Interviewer: The target is a tail fiber assembly protein from Erwiniaceae: MSKVIIFVLNNDVMVMTPTPEEISGLSVNDAAKIGVPEGVRYWIVDYETLPTSYPQESWDINDETGAVFVDEVRLKKLQVAEADTQKEALIAAANAYINEQNWPSKLALGRLSDADKAKFNAWLDYIDAVTAVSTSTAPDITWPEKPAS

The starting design is a 63-residue minibinder: MRVRVIFPIKEKDSYDEKGKINYKESAVDIDVTKEELKEIQKLLREILKKNPDVIMFQILIIE

How does it sit?

Designer: Its third strand runs alongside a target strand, with binder Ile55 and Phe57 forming backbone hydrogen bonds to target Thr19 and Thr17. Side chains along that binder strand meet target Met14, Met16, Leu26, Ala31 and Ile34, while the binder's helix and following loop reach target Thr19 and Ile23. All structures and binding effects here are computed, not measured.

Interviewer: Binder Pro52, in that loop, touches target Ile23, and Leu60, in the third strand, touches target Met14. Weaker or stronger with Pro52Asp and Leu60Tyr?

Designer: Weaker, by prediction, with no reliable placement on the target. A charge beside isoleucine or a bulky ring beside methionine could be responsible.

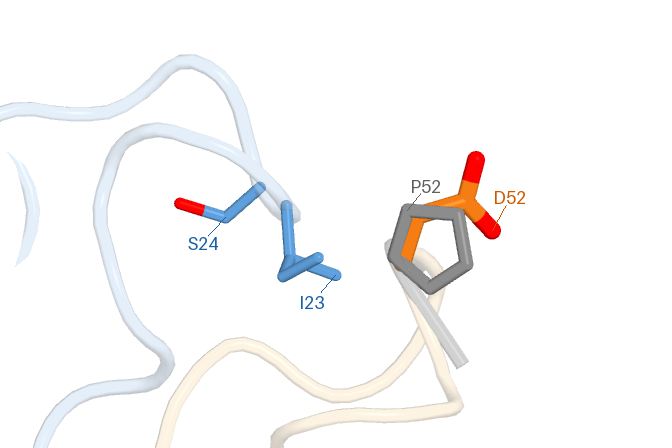
Pro52Asp near target Ile23 and Ser24, with the old side chain gray, the new one orange and target residues blue. Throughout, dashed lines are the polar contacts of just the one model drawn; a bond that most other predictions lack is treated as absent in the text.

Interviewer: The binder's helical Leu48 rests against target Thr19, and Ile55 against target Leu26 and Ile34. How would Leu48Val with Ile55Phe fare?

Designer: Likely worse than the parent sequence, the best design so far. The pose becomes uncertain; valine may fall short, or phenylalanine may crowd its neighbors.

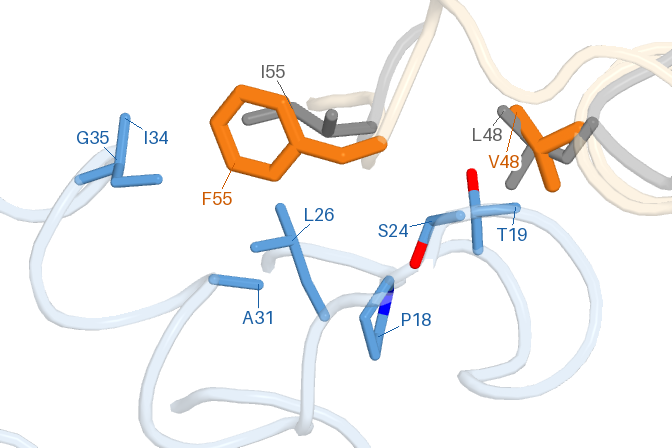
Ile55Phe and Leu48Val, with target Thr19, Leu26, Ala31 and Ile34.

Interviewer: Is Leu48Ala alone, at that contact with target Thr19, predicted to bind better?

Designer: No, worse, again without a dependable pose. That suggests the helix needs a sizable hydrophobic side chain to reach the target.

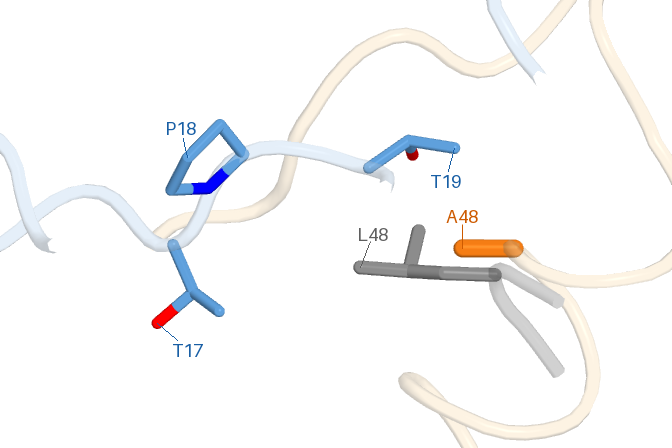
Leu48Ala beside target Thr17, Pro18 and Thr19.

Interviewer: Binder Met56, in the third strand, meets target Met16, Ala31 and Gly35. Weaker or stronger with Met56Phe?

Designer: Neither, as modelled, so methionine stays. The ring contacts target Met16 and Gly35 but misses Ala31. This patch seems to accept different hydrophobic shapes.

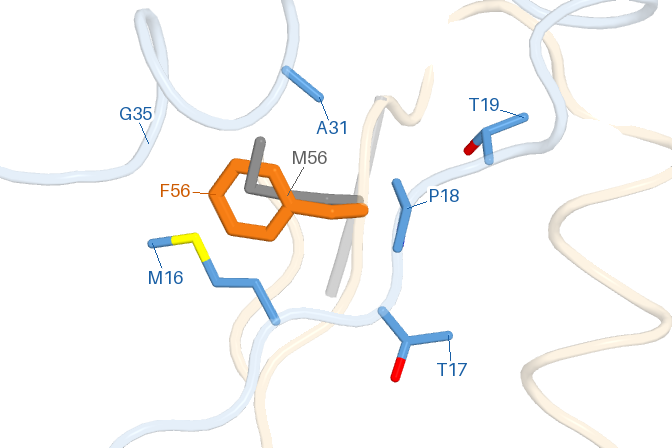
Met56Phe among target Met16, Ala31 and Gly35.

Interviewer: In the binder's loop, the Val54 backbone hydrogen-bonds to target Thr19. How would Val54Ile compare?

Designer: Likely better, and it joins the parent sequence. The same hydrogen bond remains, so the contacts don't explain the gain.

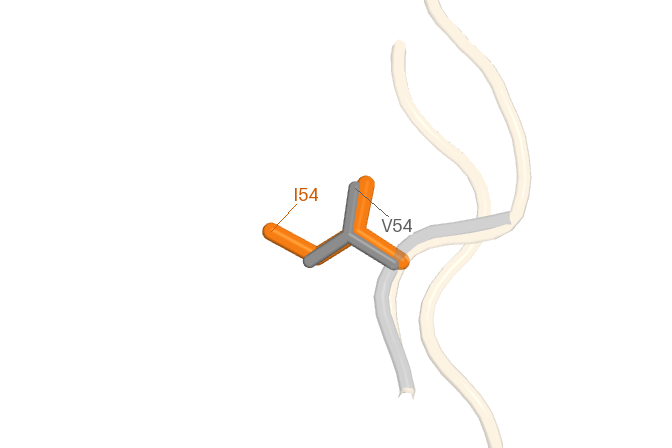
Val54Ile, with no target residue near enough to draw.

Interviewer: Binder Phe57 lies against target Thr17 and pairs with its backbone. Is Phe57Glu predicted to be an improvement?

Designer: No, it comes out far worse, with no trustworthy pose. Replacing the ring with a charge probably removes packing that supports the strand pairing.

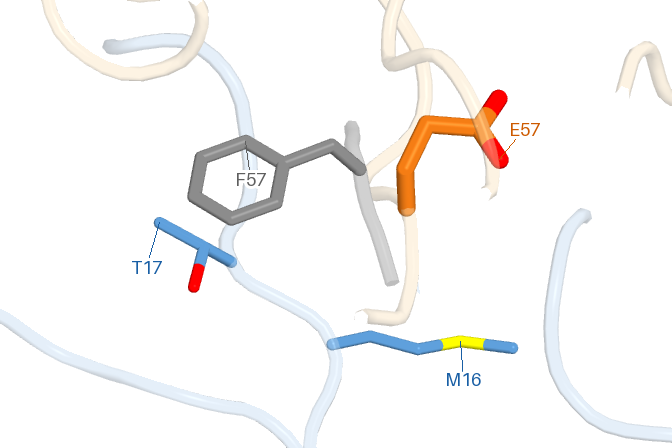
Phe57Glu laid onto the earlier design's pose, with target Met16 and Thr17.

Interviewer: Arg45, on the binder's helix, only grazes target Thr17 and Tyr47. Weaker or stronger with Arg45Lys?

Designer: Neither, by prediction, and arginine stays. Lysine leans on target Thr17; either long, positive side chain appears to serve.

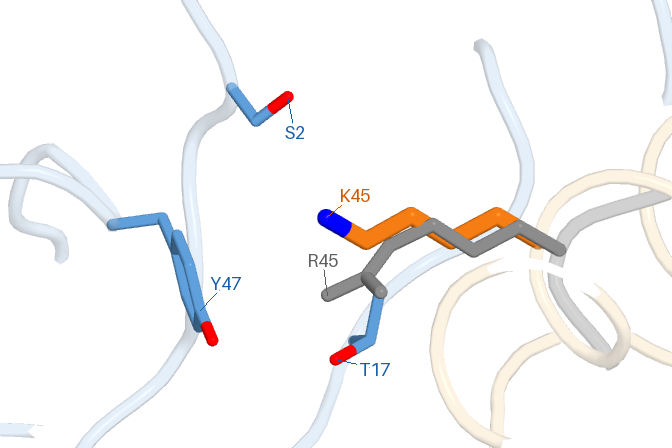
Arg45Lys with target Ser2, Thr17 and Tyr47.

Interviewer: Lys34, on the same helix, brushes target Glu82. How would a design carrying Lys34Arg do?

Designer: Likely better, and the mutation is kept. Arginine settles against target Pro55, perhaps because its longer reach and flat end offer more surface.

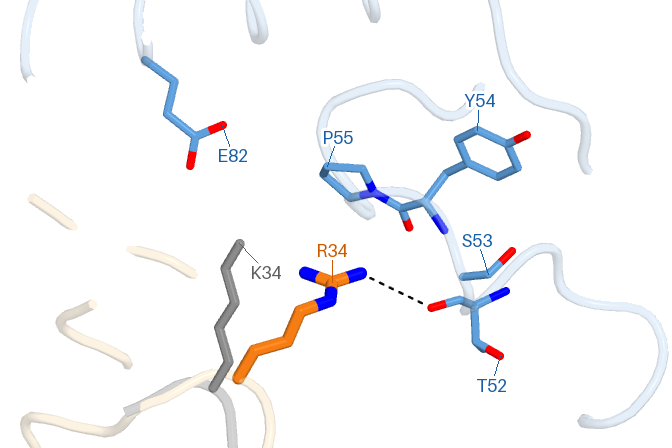
Lys34Arg near target Tyr54, Pro55 and Glu82.

Interviewer: Back at binder Phe57, against target Thr17, is Phe57Thr predicted to bind better?

Designer: No, far worse, and its placement is unresolved. Threonine is uncharged and suits strands, so losing the large ring is the likely problem it shares with glutamate.

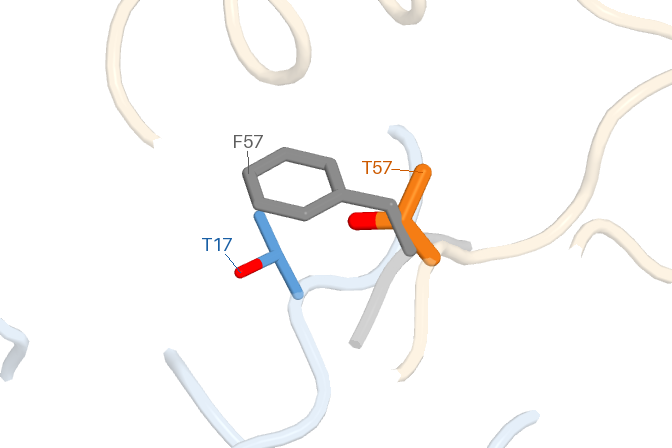
Phe57Thr opposite target Thr17.

Interviewer: Binder Leu48, Leu60 and Ile61 touch target Thr19, Met14 and Glu57, respectively. Weaker or stronger with Leu48Ile, Leu60Ile and Ile61Val?

Designer: Stronger, as computed, and all three carry forward. Each keeps its partner, so the contacts offer no explanation. The hydrophobic fit may improve, but no single mutation can take credit.

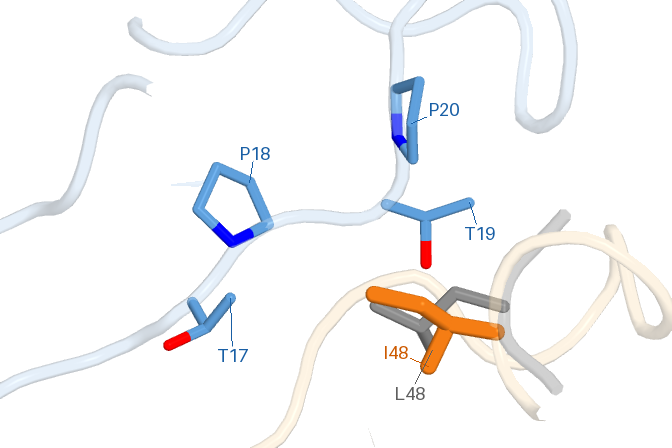
Leu48Ile beside target Thr17, Pro18, Thr19 and Pro20.

Interviewer: Binder Arg34 now has salt bridges to target Glu57 and Glu82, besides touching Pro55. Gln58, in the binder's third strand, meets target Met16. How would Arg34Lys with Gln58Glu fare?

Designer: Likely far worse. Lysine keeps only the bridge to target Glu82, while glutamate still meets target Met16. Undoing the earlier gain probably hurts, and a charge against methionine may add to the cost.

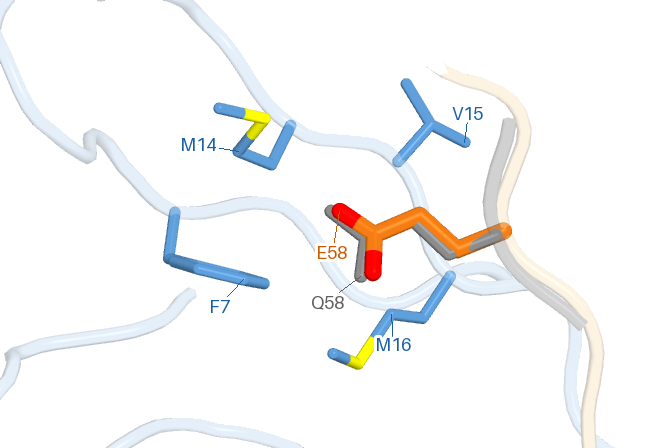
Gln58Glu with target Phe7, Met14, Val15 and Met16.

Interviewer: Is Arg34Ser alone, replacing that salt-bridging arginine, predicted to be better?

Designer: No, worse. Serine makes no lasting target contact, and binder Lys49 loses touch with target Ile23. A short, neutral side chain presumably cannot engage the target's glutamates.

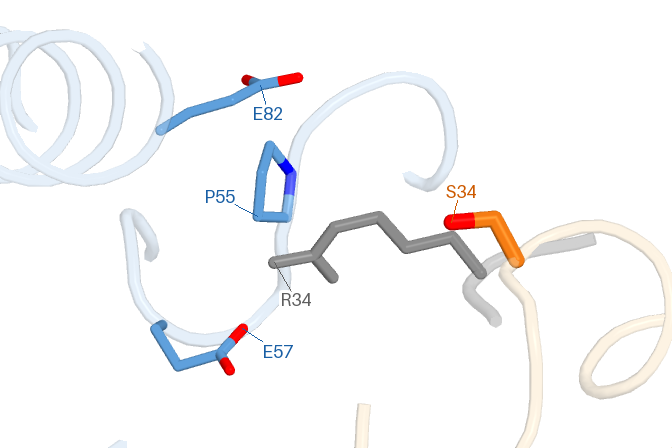
Arg34Ser with target Pro55, Glu57 and Glu82.

Interviewer: Pro8, in the binder's first strand, has no stable target contact, while Met56 still meets target Met16, Ala31 and Gly35. Weaker or stronger with Pro8Lys and Met56Leu?

Designer: Stronger, by prediction, and both enter the parent sequence. Leu56 keeps target Met16 and Ala31, and Lys8 takes over target Gly35. Binder Lys10 now hydrogen-bonds to the target's Ser24 backbone and touches its Leu26, while binder Ile55 gains target Ala31. Removing proline may let the strand settle, though the mutations' effects can't be separated.

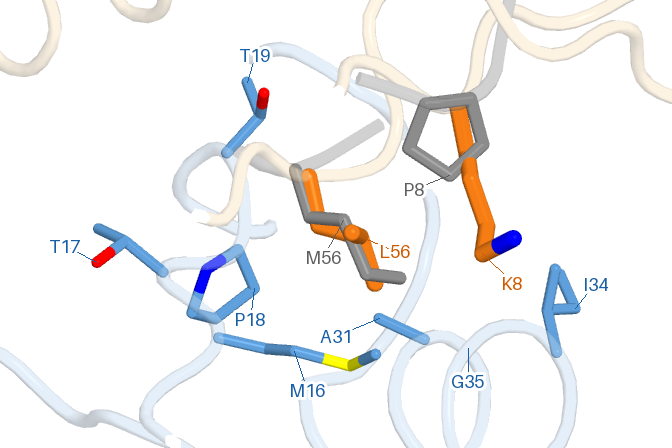
Met56Leu and Pro8Lys near target Met16, Ala31, Ile34 and Gly35.

Interviewer: So binder Ile55 nestles among target Leu26, Ala31 and Ile34. How would Ile55Trp compare?

Designer: Likely worse. Backbone pairing survives, but the contact with target Ala31 goes, as do those of binder Lys8 and Lys10. The large ring may push the first strand away.

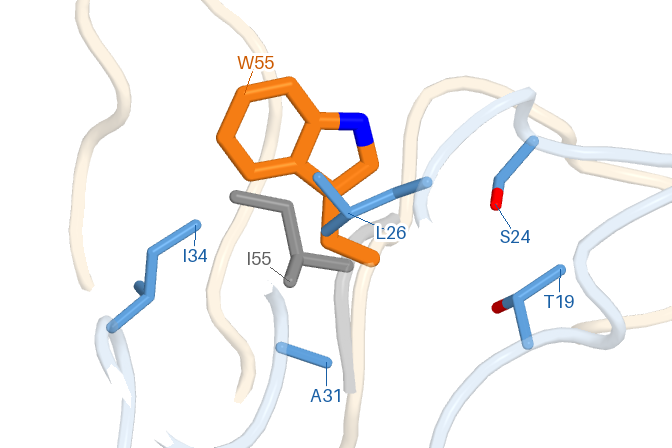
Ile55Trp among target Thr19, Leu26, Ala31 and Ile34.

Interviewer: Take that same isoleucine and the binder's ring against target Thr17. Is Ile55Leu with Phe57Leu predicted to bind better?

Designer: No, worse. Both keep their backbone bonds, but Leu55's side chain touches only target Leu26, and Leu57's no longer covers target Thr17. Binder Lys10 loses its contacts and Ile48 loses target Pro20, although binder Lys49 and Leu56 gain target Pro20 and Pro18, respectively. Shape seems to matter beyond hydrophobicity, at one position or both.

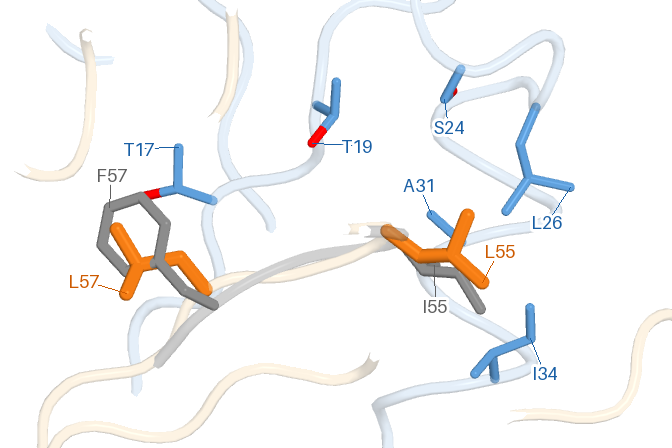
Ile55Leu and Phe57Leu with target Thr17, Thr19, Leu26 and Ile34.

Interviewer: Binder Ile21, in a loop, skims target Ile34. Ile30 in its second strand and Lys50 on its helix have no persistent target contact. Weaker or stronger with Ile21Pro, Ile30Leu and Lys50Arg?

Designer: Neither, as modelled, so none is kept. The new residues have no regular target partners, which may explain the tolerance. Binder Lys8 shifts from target Gly35 to Ile34, and binder Lys10 loses its contacts without evident cost.

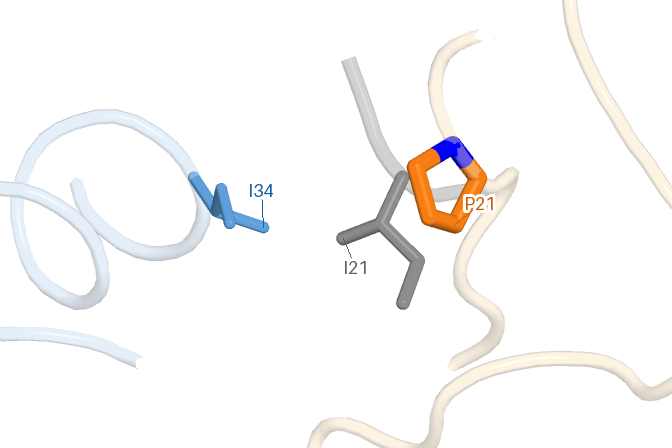
Ile21Pro near target Ile34.

Interviewer: In the parent sequence, Lys10 bonds to the target's Ser24 backbone and touches its Leu26. How would Lys10Arg fare?

Designer: Likely on par, so lysine stays. Arginine keeps only the hydrogen bond. Binder Lys8 again shifts to target Ile34, and binder Ile48 and Ile55 lose target Pro20 and Ala31, respectively. These contacts seem to have some leeway.

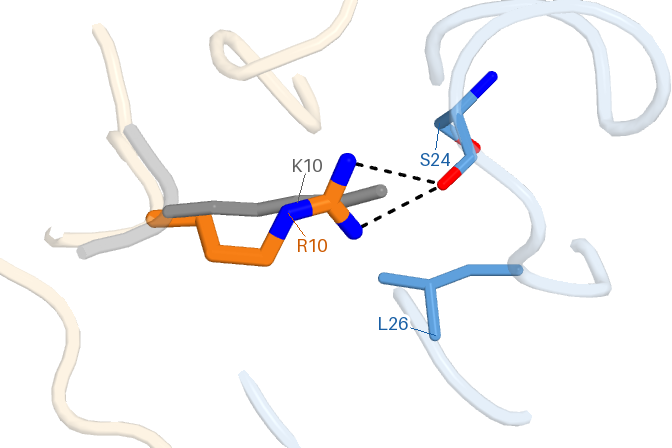
Lys10Arg beside target Ser24 and Leu26.

Interviewer: Binder Leu56 touches target Met16 and Ala31, and binder Gln58 shares that methionine. Is Leu56Phe with Gln58Ile predicted to be better?

Designer: No, comparable, and neither is kept. Both meet target Met16, with the ring trading target Ala31 for Gly35. Binder Lys8 moves to target Ile34, while binder Lys10 loses target Leu26 and binder Arg45 its hydrogen bond to target Ser2. Hydrophobic replacements appear acceptable around this methionine.

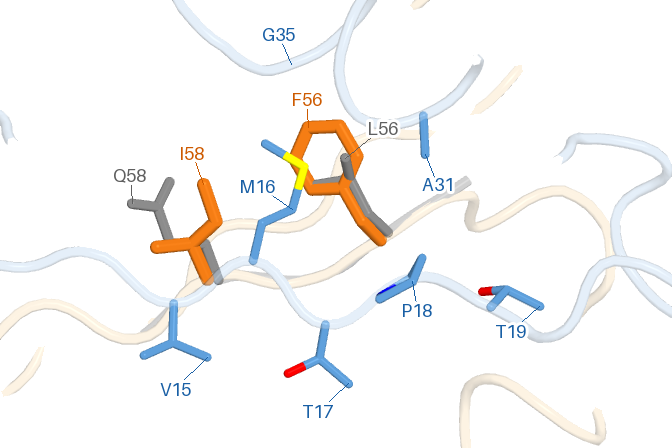
Leu56Phe and Gln58Ile with target Met16, Ala31 and Gly35.

Interviewer: Which design comes out best overall?

Designer: The one carrying Pro8Lys, Lys34Arg, Leu48Ile, Val54Ile, Met56Leu, Leu60Ile and Ile61Val. It is predicted to be far better than the start, with a confidently modelled interface: MRVRVIFKIKEKDSYDEKGKINYKESAVDIDVTREELKEIQKLLREIIKKNPDIILFQIIVIE

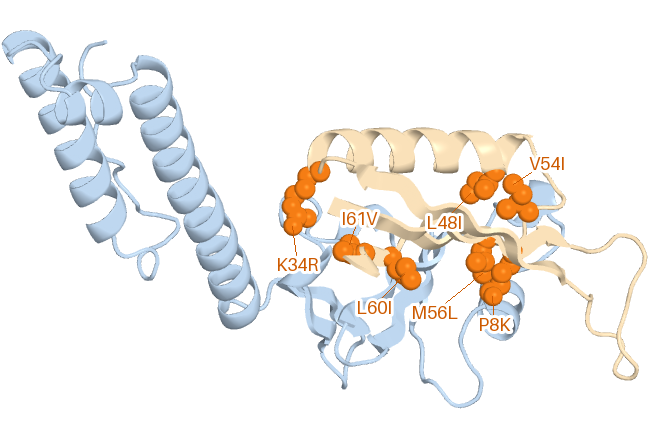
The final complex, with the target pale blue, the binder pale orange and side chains that differ from the start as orange spheres.

Interviewer: What does this target want from a binder?

Designer: The predictions favor a strand paired with target Thr17 and Thr19, carrying isoleucine at binder position 55, a hydrophobic residue such as leucine at 56 and phenylalanine at 57. They favor isoleucine at 54 just before it and, on the helix, a substantial hydrophobic residue at 48 and arginine at 34, facing target Pro55, Glu57 and Glu82. Binder Lys8, Ile48, Leu56, Ile60 and Val61 are supported only in combinations, while positions 10 and 45 accept lysine or arginine.

Above all, the predictions argue against trading binder Phe57 for a small polar or acidic residue. They also disfavor tryptophan at 55, alanine at 48, serine at 34 and, less certainly, negative charge at 52 or 58.